Side-chain replacements in a minibinder against a Terriglobia copper-binding protein

The target was a copper-binding protein from Terriglobia, or possibly one domain of it.

Target sequence: MRSLVPSLLFLLVASGCQRNPLPQPVKEYRMSGEIVSMDAKSQTATVKHGKIDGWMEAMTMEYPVKDQQEFAKLKVGKKIQAKILVQGMDYWIAAASEDK

Starting binder sequence: DEEEMVEIILRIIKEYREGEYSRSRFAILLIIALKFLLEKLKEKGKKDEELIEILETIIKIIMKDMDSISDEDLIIIADILEYLLKEYLKEQQ

Backbone model:
């Protein structure tokens, strides 16, 4: 009882712990706004947007755009509708299209 | 996982003090972190109504004054959040 049980329990716990953190869920939000500036070095777009239900009030806010091809489609002065993804402390424009 | 989220938020605050984030980026991260803590306080059911009101007010101030809020004000808010997150973790033990 005293010598083998603690060692086996420690090994099982250590093995199991390395596989258990689940990633944070990804939440989707819809945004409508106008691109007021962009920074190619950081791959970000600053958007003046309306209220994003469940997430943010109407404001002007800088968004990372992780996909370079999505970033390349954006242009200052364009009105867009976009999908915003939030995962833990990460947020970004995942897809966007022009209103017209 | 709450403990993992708190650790990430604390690291972000440290990284802002070290110059790793623009002021506007950090302001947004603070809003997200404050909303996280707010959600957790409401889930506890302990009626921390005064604290909840303070956190909601801070979020509104950041959103309203995004263009004018100073680095110094963001650091004050971050210090408050850091303290509250550490207290939150203590209560989970």
């Amino acid at each position: 009882m005293r010598s083998l049980v603690p060692s086996l329990l420690f090994l099982l716990v250590a093995s199991g712990c390395q596989r258990n953190p689940l990633p944070q869920p990804v939440k989707e939000y819809r945004m409508s706004g106008e691109i007021v500036s962009m920074d190619a070095k950081s791959q970000t777009a600053t958007v003046k947007h309306g209220k994003i239900d469940g997430w943010m009030e109407a404001m002007t806010m800088e968004y990372p755009v992780k996909d370079q091809q999505e970033f390349a489609k954006l242009k200052v002065g364009k009105k867009i509708q976009a999908k915003i993804l939030v995962q833990g402390m990460d947020y970004w424009i995942a897809a966007a299209s022009e209103d017209k | 996982d709450e403990e993992e989220m708190v650790e990430i938020i604390l690291r972000i605050i440290k990284e802002y003090r070290e110059g790793e984030y623009s002021r506007s980026r950090f302001a947004i991260l603070l809003i997200i972190a404050l909303k996280f803590l707010l959600e957790k306080l409401k889930e506890k059911g302990k009626k921390d109504e005064e604290l909840i009101e303070i956190l909601e007010t801070i979020i509104k101030i950041i959103m309203k004054d995004m263009d004018s809020i100073s680095d110094e004000d963001l650091i004050i808010i971050a210090d408050i959040l850091e303290y509250l997150l550490k207290e939150y973790l203590k209560e989970q033990q």

Every structure and binding verdict here came from computation, not measurement.

1. What I9L and I12V did to predicted binding was weaken it severely relative to the starting design, the initial baseline. Both sat in the binder's first helix, where I9 had no stable target contact and I12 only grazed target M89. The candidate could not be placed reliably on the target. Even conservative replacements can disturb how helices fit together, but these sparse contacts did not explain the loss.

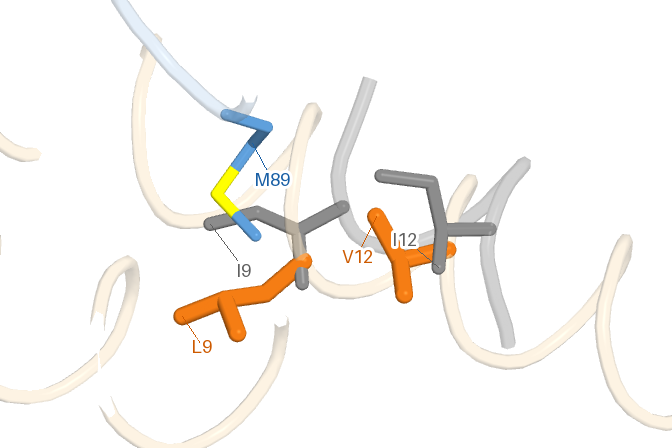
I9L and I12V overlaid on the baseline pose near target M89, with old side chains gray, new ones orange and target residues blue. Each close-up shows one of several predicted models, with close polar atoms joined by dashes; the description keeps to bonds found in a majority of the models.

2. Swapped into the baseline, M5P, I28L and M63E greatly impaired modelled binding. In helix 2, L28 kept the isoleucine's contacts with target M61 and Y91 and added M56, though binder L29 lost target M89. In helix 3, M63 had rested against target M56, E57 and M59, whereas E63 lost M56 and put a negative charge beside E57. Position 5 made no lasting contact with either residue, but proline can disrupt a helix. Charge repulsion and a distorted first helix were both plausible causes, and the baseline stood.

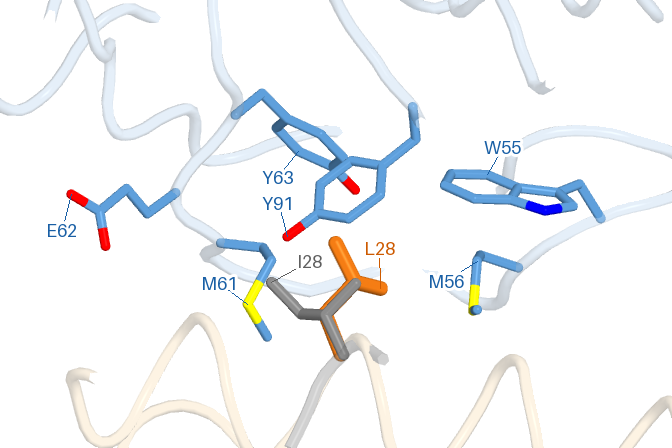
I28L among target W55, M56, M61, E62, Y63 and Y91.

3. Consider A33G with M66L. Relative to the baseline, predicted affinity was raised. Removing the methyl group at position 33 in helix 2 left only a faint contact with target M89, while loop residue L66 settled against target M61, where M66 had held no steady contact. Binder I32 gained target V86, and M63 traded packing against target E57 for a backbone-to-backbone hydrogen bond, with binder K64 now lying against E57. Binder I31 lost target M56, and K35 lost its bond to the backbone of target W55. This suggested that the binder had reseated itself, though neither replacement could be credited alone. Both entered the baseline.

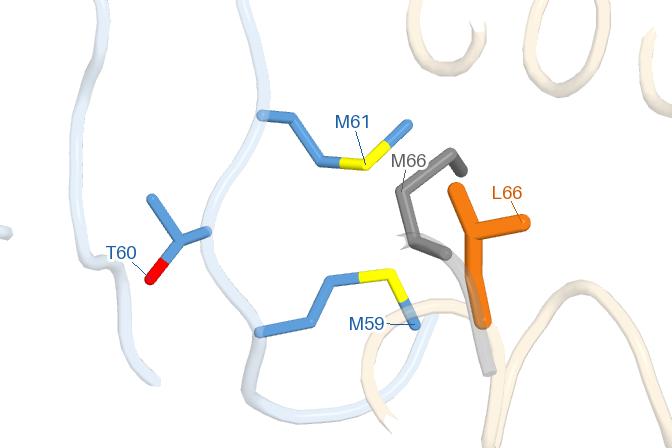
M66L beside target M59, T60 and M61.

4. For the candidate carrying R25G and I28V, the computed verdict was a badly impaired binder. In helix 2, R25 had hydrogen-bonded to target Y91, and I28 had nestled among target W55, M61, Y63 and Y91. No trustworthy pose emerged afterward. Glycine has no side chain to offer a hydrogen bond and valine fills less space than isoleucine, so either could have undermined this patch. Neither was kept.

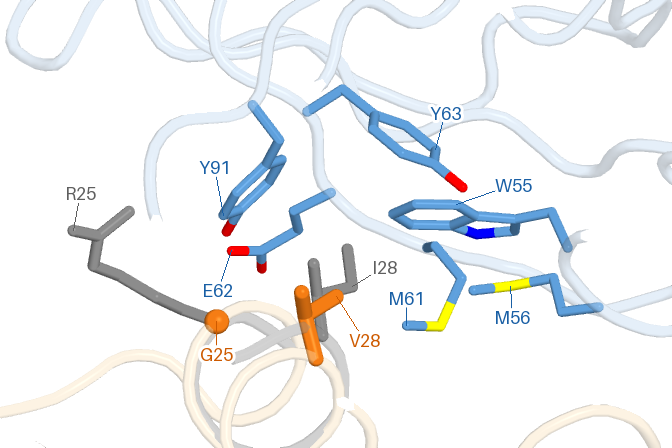
R25G and I28V superimposed on the baseline pose, with target W55, M56, M61, E62, Y63 and Y91.

5. The short version for I28L with I32A: much worse predicted binding. The two isoleucines lay one turn apart on helix 2 and shared target W55 and Y91, with I32 also covering V86 and M89. The candidate had no dependable pose and was dropped. Alanine probably left that hydrophobic surface poorly filled, although leucine's different branching at position 28 may also have mattered.

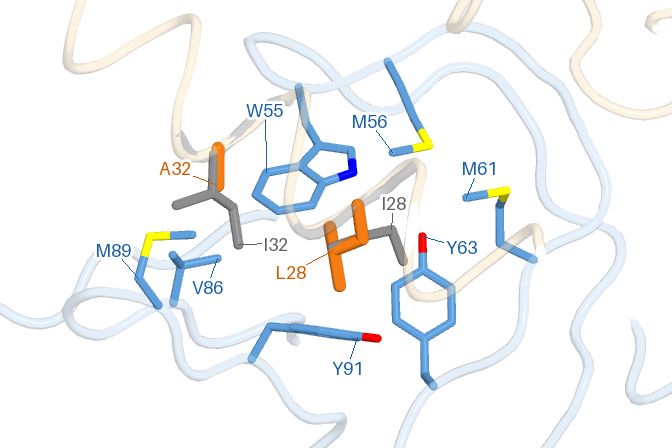
I28L and I32A laid over the baseline pose, with target W55, M56, M61, Y63, V86, M89 and Y91.

6. What S24G did to computed binding was weaken it sharply. In helix 2, S24 had leaned on target M61 and E62 and hydrogen-bonded to the E62 backbone, whereas glycine merely brushed M61. Binder I31 regained target M56, but M63 lost its backbone bond to target E57 and K64 lost its packing there. In this baseline, which was retained, the serine apparently helped hold the binder along the target's strand.

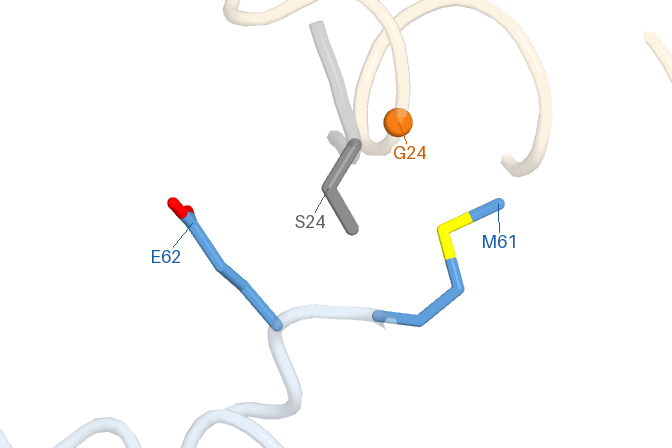
S24G next to target M61 and E62.

7. Introduced into the baseline, M63R boosted predicted binding. The helix 3 methionine had lain against target W55 and M56. Arginine gave up that packing, kept the backbone-to-backbone bond with target E57 and added a hydrogen bond to the W55 backbone. Binder D67 also gained a bond to the backbone of target T60, while binder I8 lost target M89. Loops often expose carbonyl oxygens, so a long hydrogen-bond donor plausibly suited this site. M63R was carried forward.

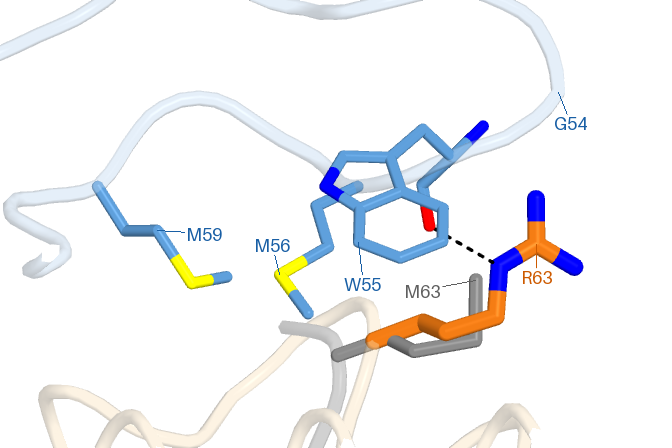
M63R with target G54, W55, M56 and M59.

8. Consider R25F together with K35L. Expected affinity fell far below that of the baseline. Of these helix 2 residues, R25 had bonded to target Y91, while K35 had only skimmed target Y29 and G54. The candidate's placement was too uncertain to supply new contacts. Phenylalanine cannot reproduce arginine's hydrogen bond, which offered one explanation, but K35L also removed a charged donor. The pair was discarded.

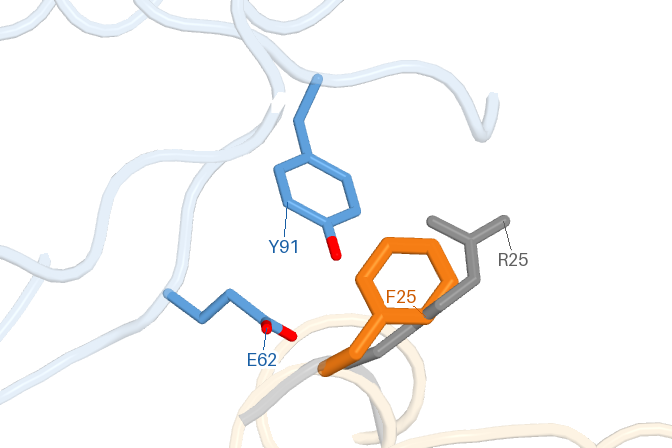
R25F overlaid on the baseline pose beside target E62 and Y91.

9. For R25Q, I28V and D67E, the predicted verdict was a far poorer binder, and the baseline stayed. These replacements affected the bond from R25 to target Y91, the hydrophobic cluster around I28, and loop residue D67, which had touched target M59 and bonded to the T60 backbone. No convincing pose was found. Each new side chain retained some of the old chemistry at a different length, so reach may have mattered, but the effects could not be separated.

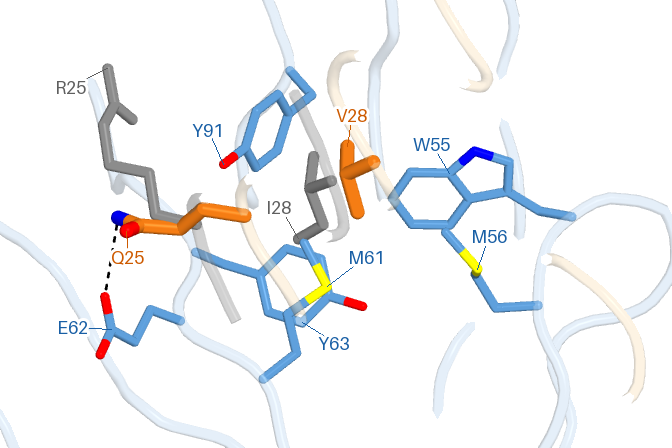
R25Q and I28V with target W55, M56, M61, E62, Y63 and Y91.

10. The short version for E3V, S24G and F36Q: better predicted binding. Position 3 in helix 1 stayed out of the interface. In helix 2, F36 had lacked a stable partner, whereas Q36 hydrogen-bonded to the backbone of target G88, a natural role for an amide. G24 again surrendered the serine's bond and barely reached target M61 and E62. Binder E39 gained a salt bridge to target K27, and binder I31 and R63 gained packing against target M56 and W55, respectively. Meanwhile, binder S22, L66 and D67 lost their respective holds on target E62, M61 and T60. Since S24G alone had hurt an earlier baseline, its cost apparently depended on context or was outweighed here, perhaps as the grip shifted toward G88 and K27. All three replacements joined the baseline.

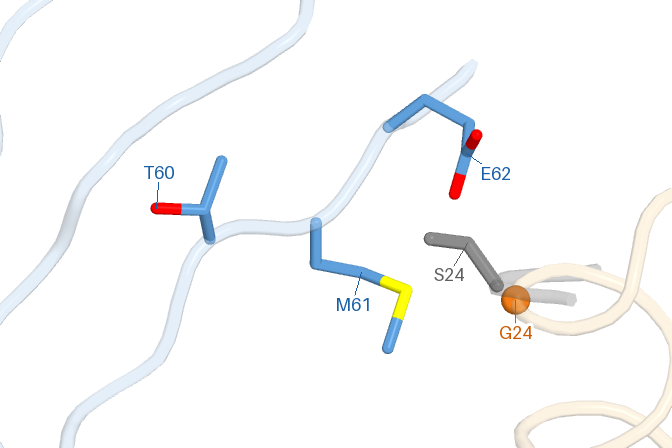
S24G alongside target T60, M61 and E62.

11. What S22T, K35E and I59L did to modelled binding was weaken it greatly. Loop residue T22 pressed more closely on target E62 than serine had, and position 59 in helix 3 remained without a steady contact. K35 had bonded to the backbone of target G54, but E35 bonded to target W55 instead. Binder I28 lost W55, I31 moved from target M56 to W55, and L66 gained target M59 and M61. The charge reversal may have disturbed the fit around the tryptophan, though it was not tested alone. Despite its new contacts, the candidate was set aside.

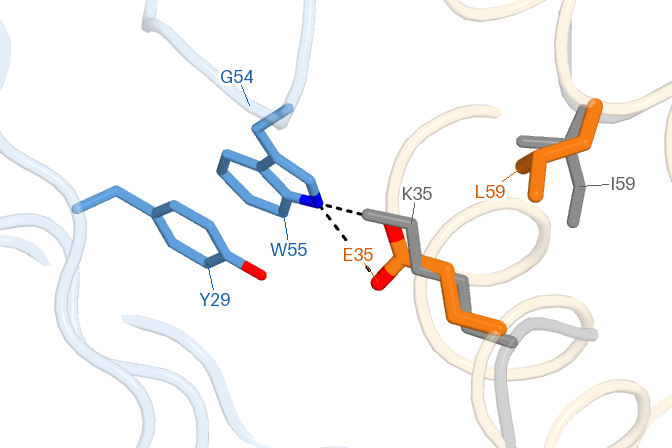
K35E and I59L with target Y29, G54 and W55.

12. Swapped into the baseline, L38V, K42E and D48A left predicted binding about the same. Positions 38 and 42 in helix 2 and position 48 in a loop had no persistent target contact before or after, which probably explained the tolerance of changes in size and charge. They were not adopted.

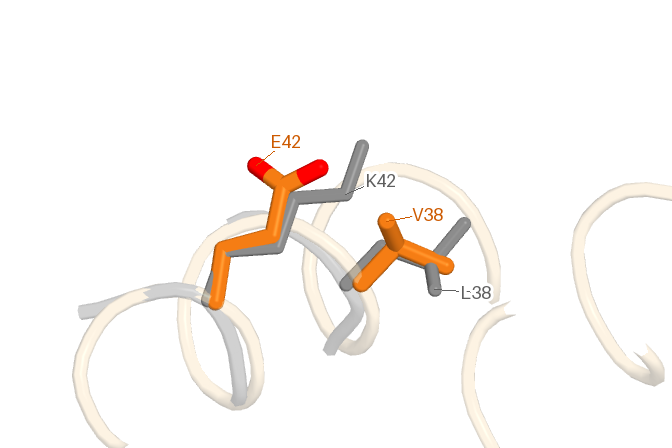
L38V and K42E, with no target residue near enough to draw.

13. Consider S22T by itself. Computed affinity was neither appreciably raised nor lowered. The loop serine had barely reached target E62, and threonine made no steady contact, so little was at stake. This pointed toward K35E, I59L or the combination as the trouble in candidate 11. The baseline kept serine.

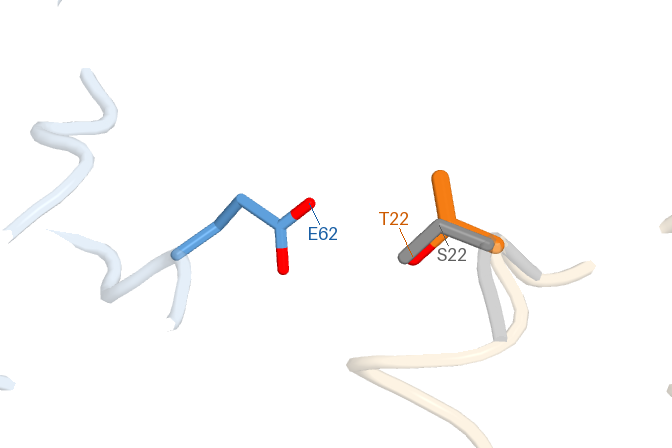
S22T near target E62.

14. For R23L, the modelled verdict was a severely impaired binder. Neither residue at this helix 2 position consistently touched the target, yet binder R25 lost its bond to target Y91, and I28 lost target W55 and Y63. Gains elsewhere did not compensate: binder I12 met target M89, L66 met target M59, and R63 formed a salt bridge with target E57. R23 may have supported the helix's placement indirectly, but its own contacts did not show how. Arginine was retained.

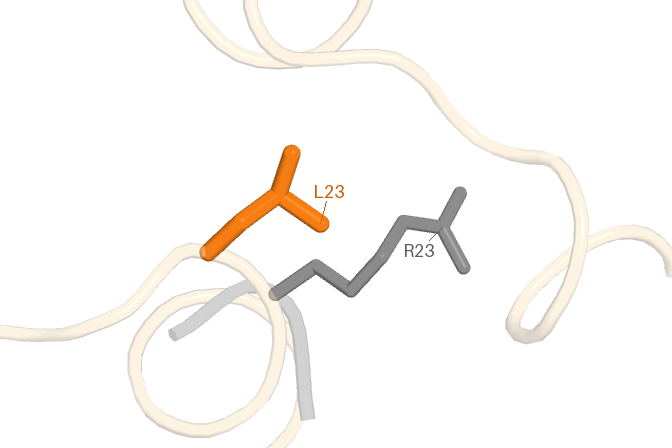
R23L, with no target residue close enough to be shown.

15. The short version for S22A, R63M and D67E: much weaker expected binding. Position 22 lost its faint touch on target E62, and position 67 still just grazed target T60. R63 had packed against target W55 and bonded to the W55 and E57 backbones, whereas methionine only rested against E57. Binder I32 also lost target V86, and K35 lost its bond to target G54. Given candidate 7, removing arginine was the likeliest cause. The baseline was unchanged.

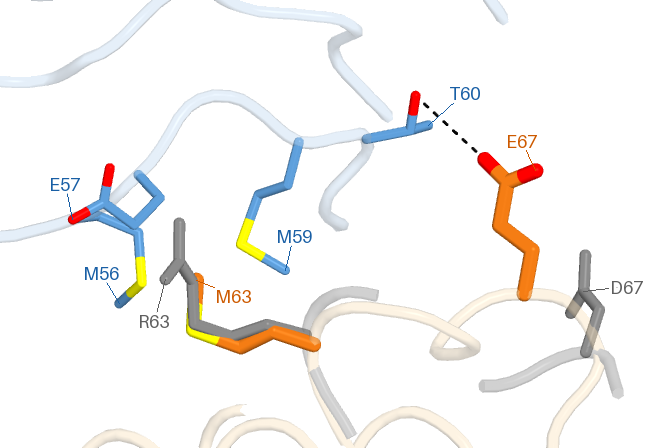
R63M and D67E with target M56, E57, M59 and T60, the old binder overlaid on the new pose.

16. What S22L, I32F and L66F did to predicted binding was weaken it drastically, leaving no reliable pose. Loop residue S22 had only brushed target E62, as L66 had target M59 and M61, but I32 had fitted among target W55, V86, M89 and Y91. A rigid phenyl ring may have crowded that site, although the bulkier loop residues could have contributed. None was carried forward.

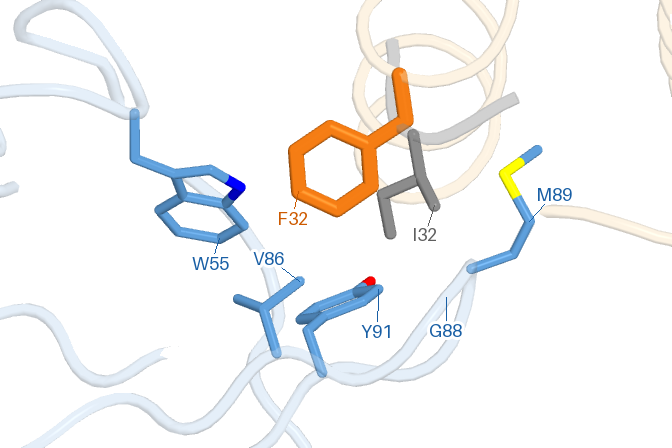
I32F among target W55, V86, G88, M89 and Y91.

The best design overall was candidate 10, which carried E3V, S24G, A33G, F36Q, M63R and M66L. It was predicted to bind far better than the start, with a confidently modelled interface.

Final binder sequence: DEVEMVEIILRIIKEYREGEYSRGRFAILLIIGLKQLLEKLKEKGKKDEELIEILETIIKIIRKDLDSISDEDLIIIADILEYLLKEYLKEQQ

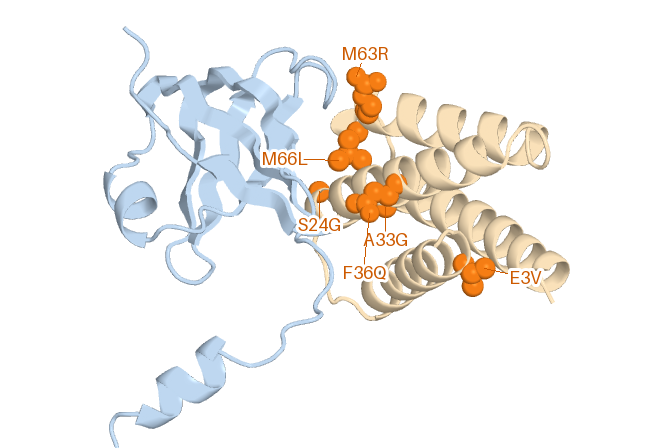
The whole final complex, with the target pale blue, the binder pale orange and side chains that differ from the start as orange spheres.

Against this target, the predictions favored an aliphatic helix face laid across aromatic residues and methionines. Binder I28 and I32 formed its center, together covering target W55, M61, Y63, V86, M89 and Y91, with support from binder I8, L29 and I31. Around it they favored long polar side chains: R25 bonding to target Y91, E39 pairing with target K27, and K35, Q36 and R63 reaching the target's loop backbone at G54, G88 and W55, respectively. Among the adopted replacements, only M63R showed a predicted benefit in isolation.

The predictions argued against resizing or reshaping the central isoleucines, replacing R25, or putting acidic residues at positions 35 and 63, although that evidence came from combined replacements. They also favored keeping R23 despite its lack of direct contact, and accepted glycine at position 24 only alongside other changes.